# Designing a nanobody against ribosomal protein L35Ae

The surface at stake here is a mixed one: exposed strands with greasy and positively charged side chains, a polar loop beside them, and a short stretch where a helix meets a phenylalanine. It belongs to ribosomal protein L35Ae, a component of the large ribosomal subunit, and the binder is a nanobody that reaches it with its three CDR loops. Every structure and every effect on binding described below was computed by a prediction model; none was measured in a laboratory.

Target sequence: MATDRLYSKGRVLGYERAMRNQNPNTSLIQVEGVQTTKDAQFYLGKRIAYVYRAKREVNGSKIRVIWGRIARTHGTNGVVKARFRNNLPPKSFGASVRIVSSQGT

Starting nanobody: QVQLQESGGGLVQAGGSLRLSCKASGITFSKYIMTWYRQAPGKERELVALINTQGYGNTVDSVKGRFTISRDNVQNTVYLEMNNLKPEDTAVYYCNALNVYLNLRYWGQGTQVTVSS

Numbering runs sequentially along each chain. On the target, the patch includes R11 to Y15, L28, Q30, the loop from H74 to N77, V79, and K91 to A95. The model could not place the starting nanobody confidently, so its contacts are unknown. Each candidate below changes the parent sequence, meaning the best design so far.

## 1. V100E in CDR3

The first candidate replaced the binder's valine 100 with glutamate. Record: substitution set V100E; predicted to underperform the parent sequence. Neither version had a reliable predicted interface, so no contact explains the drop. One plausible inference is that a negative charge is costly where a small greasy side chain had been. The parent stayed unchanged.

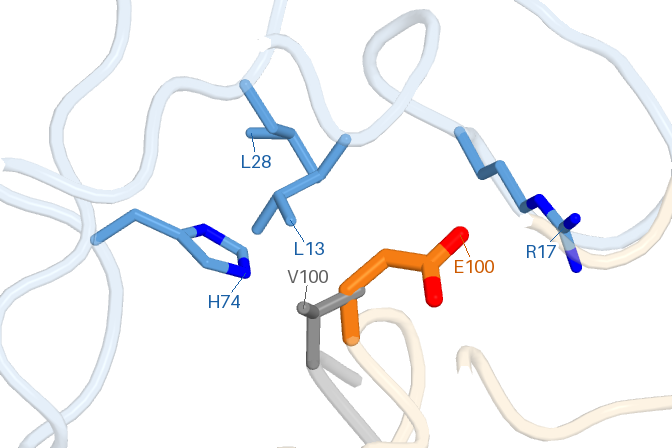
Close-up of V100E near target residues L13, R17, L28 and H74, with the old side chain gray, the new one orange and the target's residues blue. Throughout, dashed lines are the polar contacts of just the one model drawn; the text follows the consensus of the predictions, so the two can differ.

## 2. N58T in CDR2

Next, the binder's asparagine 58 became threonine. With N58T in place, predicted binding fell. The interface was again too uncertain to read. Threonine keeps a polar group but loses asparagine's amide, which may matter here. The parent stayed as it was.

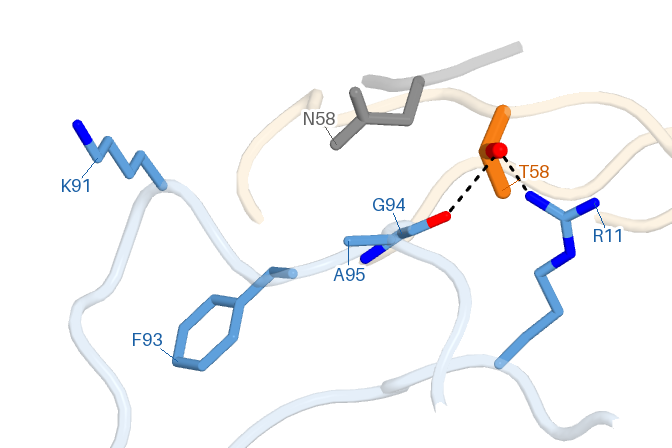
Close-up of N58T near target residues R11, K91, F93, G94 and A95.

## 3. Y56W in CDR2

This candidate exchanged one aromatic residue for a larger one at binder position 56. Y56W, compared with the parent sequence, was predicted to preserve affinity for the target. Without a dependable pose, all that can be said is that extra aromatic surface brought no predicted gain. A tie was not carried forward, so Y56 remained.

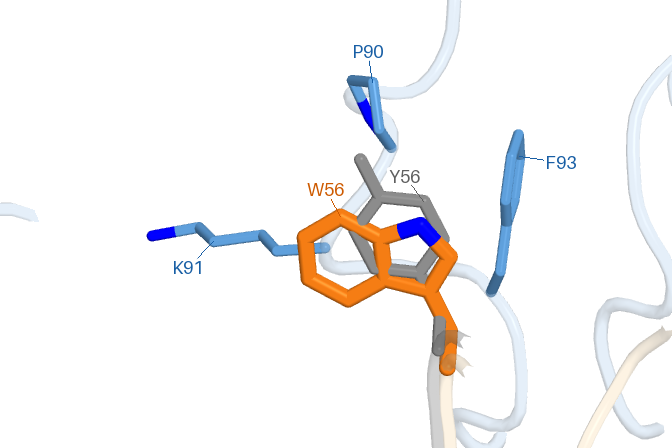
Close-up of Y56W near target residues P90, K91 and F93.

## 4. Y56R in CDR2

The same position was then changed to arginine. Our calculations indicated that Y56R favored complex formation with the target. A confident interface now appeared, with the binder's R56 lying against the target's K91 and F93. Arginine's long, flexible chain may suit this edge, though its positive charge sits beside a lysine, so charge attraction is not the explanation. Y56R joined the parent sequence.

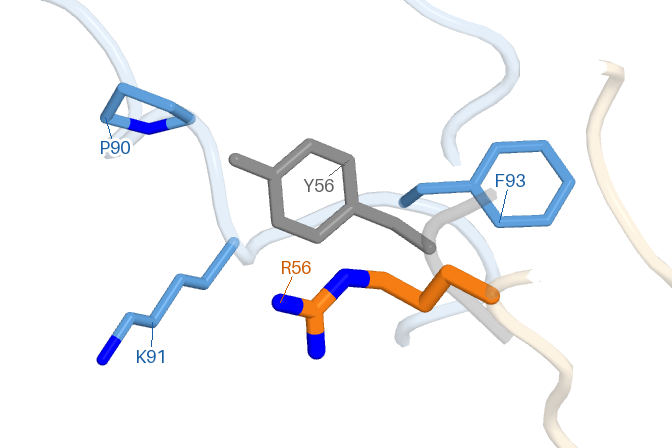
Close-up of Y56R near target residues P90, K91 and F93.

## 5. N58W in CDR2

With R56 in the parent, binder position 58 went from asparagine to tryptophan. Record: substitution set N58W; predicted to underperform the parent sequence by a wide margin. N58's side chain had hydrogen-bonded to the backbone of the target's F93 and rested on G94. With tryptophan, the model lost its confident interface. A bulky, mostly nonpolar side chain is probably a poor replacement for a polar one at this spot. N58 was kept.

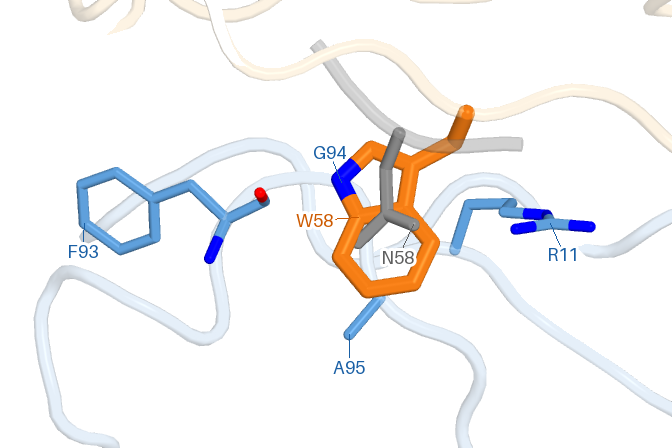
Close-up of N58W near target residues R11, F93, G94 and A95.

## 6. Y101D in CDR3

Here the binder's tyrosine 101 became aspartate. With Y101D in place, predicted binding fell sharply. Y101 had hydrogen-bonded to the backbone of the target's Y15 and to Q22, while its side chain lay along R17. None of this survived in a confident pose. Aspartate could in principle attract R17, but it is small and has no ring, and the loss of that aromatic surface likely outweighed the charge. Y101 was kept.

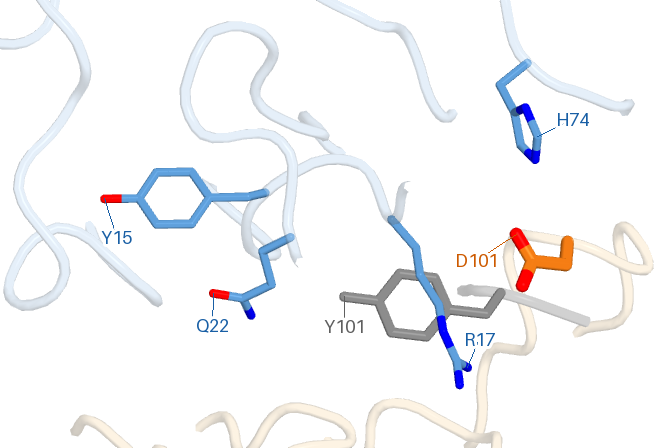
Close-up of Y101D near target residues Y15, R17, Q22 and H74.

## 7. N52V and N58R in CDR2

This candidate carried two mutations: asparagine to valine at 52 and asparagine to arginine at 58. N52V with N58R, compared with the parent sequence, was predicted to enhance affinity for the target. V52 still touched F93, as N52 had. R58 moved its hydrogen bond to the backbone of K91 and covered G94 and A95. Elsewhere, the binder's N103 gained contacts and hydrogen bonds with T76, while I33 and L50 let go of F93. Arginine's reach may have helped, but the pair was tested together and neither mutation can claim the credit. Both were carried forward.

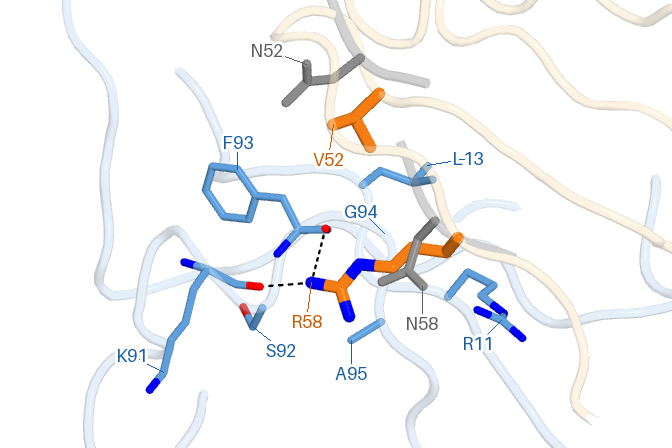
Close-up of N52V and N58R near target residues R11, L13, K91, S92, F93, G94 and A95.

## 8. L98K in CDR3

The binder's leucine 98 was changed to lysine. Our calculations indicated that L98K strongly disfavored complex formation with the target. L98 had rested against the target's N77, and the lysine version had no confident interface. That single contact hardly accounts for so large a drop; the added positive charge in place of a greasy side chain may be part of it. L98 was kept.

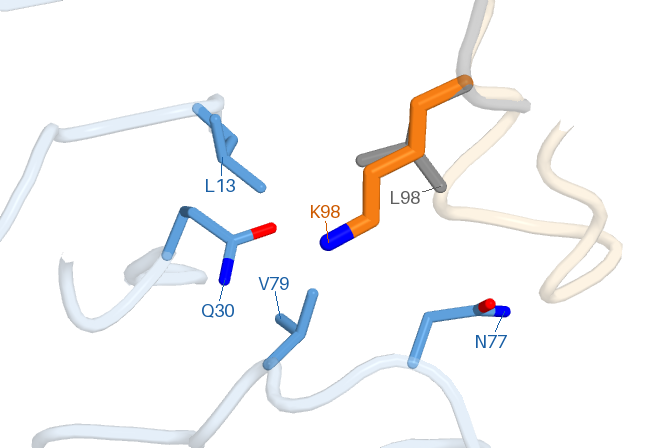
Close-up of L98K, laid onto the earlier design's pose, near target residues L13, Q30, N77 and V79.

## 9. R58S in CDR2 and N103L in CDR3

Two loops changed at once, with serine at 58 and leucine at 103. Record: substitution set R58S, N103L; predicted to underperform the parent sequence. S58 found new hydrogen bonds, to R11 and to the backbone of G94, but lost those of R58 to K91. L103 touched H74 and G75 and gave up N103's hydrogen bonds to T76 and N77. A nonpolar leucine cannot replace those side-chain bonds, which may explain some of the loss, though the two effects cannot be separated. Both original residues stayed.

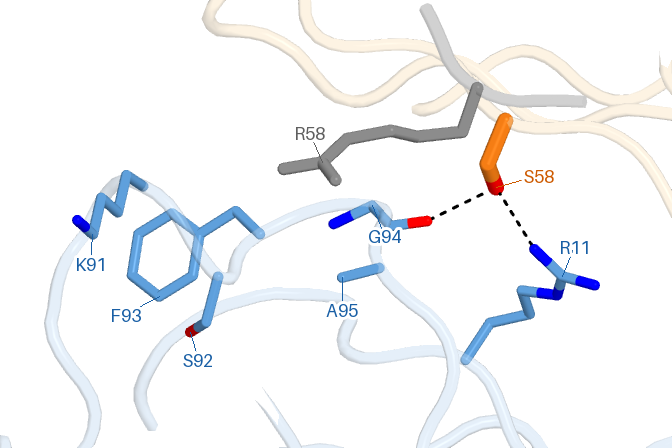
Close-up of R58S, from the candidate that also carried N103L, near target residues R11, K91, S92, F93, G94 and A95.

## 10. R56L in CDR2

The arginine introduced earlier at binder position 56 was swapped for leucine. With R56L in place, predicted binding fell steeply. R56 had been lying against the target's K91, and with leucine the confident interface was gone. Leucine is shorter and uncharged, so this position seems to need arginine's length, its polarity or both. R56 was kept.

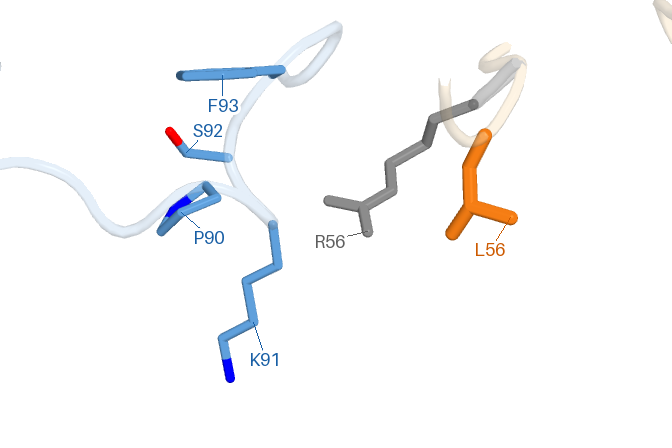
Close-up of R56L, laid onto the earlier design's pose, near target residues P90, K91, S92 and F93.

## 11. Y101R in CDR3

Binder position 101 was revisited, this time with arginine. Y101R, compared with the parent sequence, was predicted to greatly reduce affinity for the target. The tyrosine's hydrogen bond to the backbone of Y15 and its contacts with R17 and L28 disappeared, and the binder's V100 also came away from V79. The new arginine sat close to the target's R17, where two positive charges would be expected to repel. Y101 was kept.

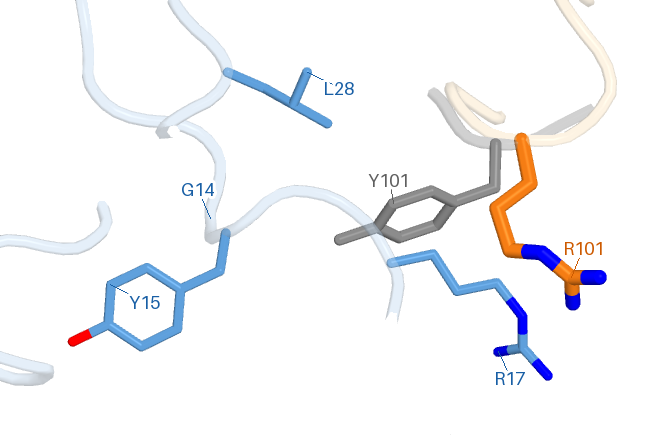
Close-up of Y101R near target residues G14, Y15, R17 and L28.

## 12. N103D in CDR3

The binder's asparagine 103 became aspartate, a side chain of nearly the same size that carries a negative charge. Our calculations indicated that N103D favored complex formation with the target. The listed contacts did not change: both residues touched G75 and T76 and hydrogen-bonded with T76 and N77. The contacts therefore do not explain the gain. The new charge is the obvious difference, and it may suit a target rich in lysine and arginine. N103D joined the parent sequence.

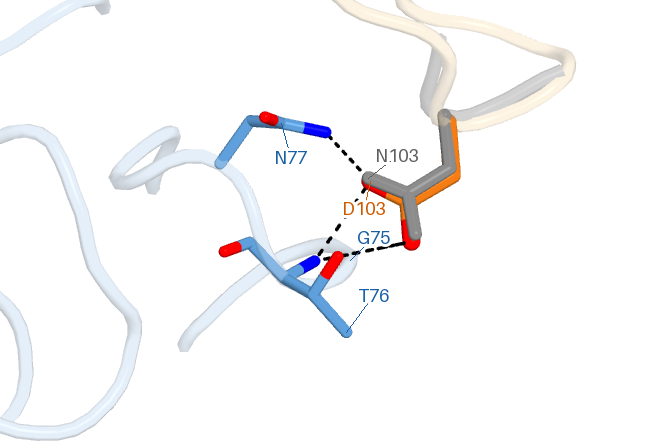
Close-up of N103D near target residues G75, T76 and N77.

## 13. I33F in CDR1 and Y101N in CDR3

This candidate paired phenylalanine at 33 with asparagine at 101. Record: substitution set I33F, Y101N; predicted to underperform the parent sequence by a wide margin. F33 still met the target's L13, as I33 had. N101 kept only a marginal contact with R17 and lost the tyrosine's hydrogen bond to Y15 and its contact with L28. Asparagine's small, ringless side chain is a likely contributor, but the pair does not isolate it. Neither mutation was kept.

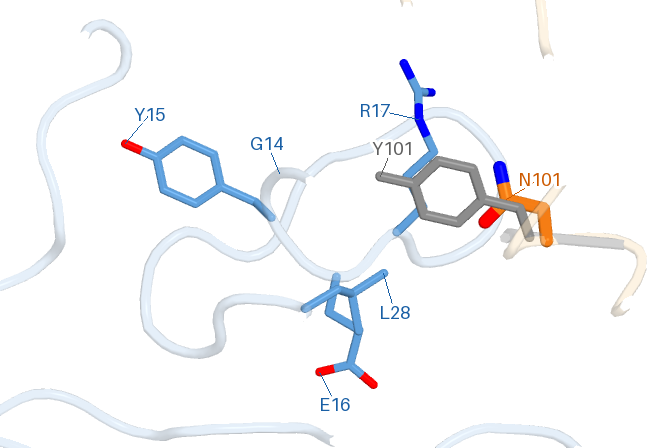
Close-up of Y101N, from the candidate that also carried I33F, near target residues G14, Y15, E16, R17 and L28.

## 14. V52N in CDR2

Valine 52 was returned to the original asparagine, with the rest of the parent sequence intact. With V52N in place, predicted binding fell. N52 still touched F93, and I33 and L50 even gained contact with it. Against that, T59's backbone hydrogen bond to R11 and L98's contact with N77 were lost. A nonpolar side chain may simply be the better neighbor for F93's ring. V52 was kept.

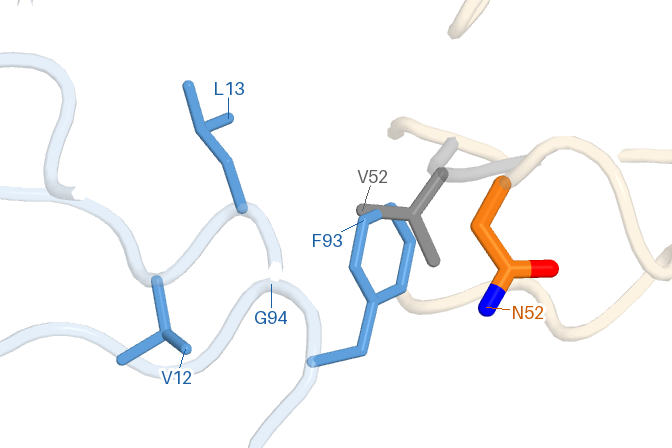
Close-up of V52N near target residues V12, L13, F93 and G94.

## 15. I33T in CDR1

The binder's isoleucine 33 was changed to the smaller, more polar threonine. I33T, compared with the parent sequence, was predicted to preserve affinity for the target. Contact with L13 shrank to almost nothing, but V100 moved onto L13, which may have made up for it. As a tie, the mutation was not carried forward.

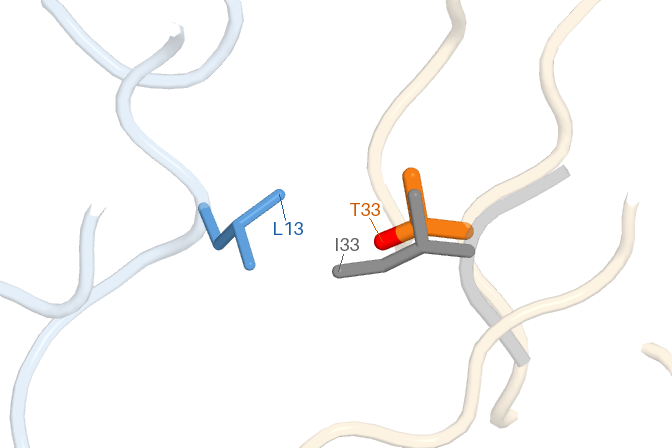
Close-up of I33T near target residue L13.

## 16. V100F in CDR3

Finally, the binder's valine 100 became phenylalanine. Our calculations indicated that V100F disfavored complex formation with the target. V100 had nestled against L28 and V79. F100 kept L28, gained L13 and lost V79, while the backbone hydrogen bond to H74 held. L98 also lost N77, and Y101 lost L28. The larger ring probably disturbed its neighbors. V100 was kept.

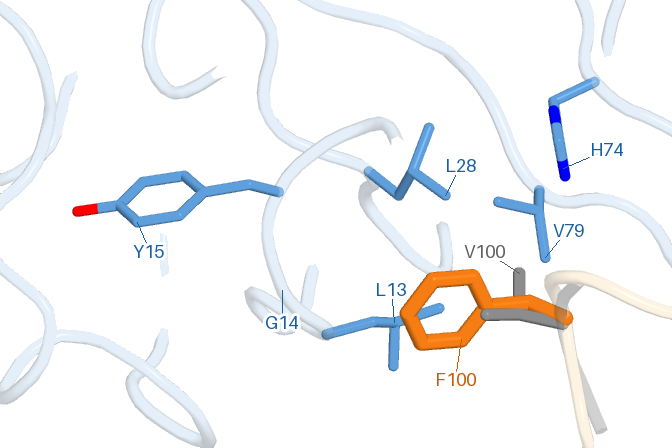
Close-up of V100F near target residues L13, G14, Y15, L28, H74 and V79.

## The final design

The best design carries N52V, Y56R, N58R and N103D. It is predicted to bind far better than the starting nanobody, and its modelled interface is confident.

Final nanobody: QVQLQESGGGLVQAGGSLRLSCKASGITFSKYIMTWYRQAPGKERELVALIVTQGRGRTVDSVKGRFTISRDNVQNTVYLEMNNLKPEDTAVYYCNALNVYLDLRYWGQGTQVTVSS

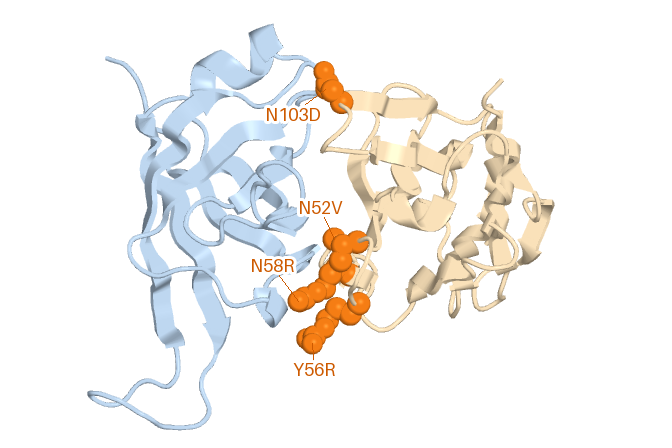
The whole final complex, with the target in pale blue, the binder in pale orange and the side chains that differ from the start shown as orange spheres.

## What this target wants from a binder

The predictions favor a tyrosine at binder position 101, where it reaches the backbone of Y15 and covers R17 and L28. Aspartate and arginine each failed badly there in the model, and asparagine did so alongside a second mutation. Neither charge nor small size looks like a substitute for the ring.

Around K91 to A95, they favor arginine at 56 over tyrosine, tryptophan or leucine. Valine at 52 is preferred against F93. Position 58 appears to want a side chain that can hydrogen-bond to the target's backbone; arginine is the best found, though it was only tested with a partner, while tryptophan is best avoided.

At the loop from G75 to N77, a polar residue at 103 is favored, aspartate above asparagine. Leucine did poorly there, but only in a pair. Nearby, the predictions favor keeping leucine at 98 rather than lysine, and a compact, greasy valine at 100 rather than glutamate or phenylalanine. Position 33 looks more forgiving, since threonine did about as well as isoleucine.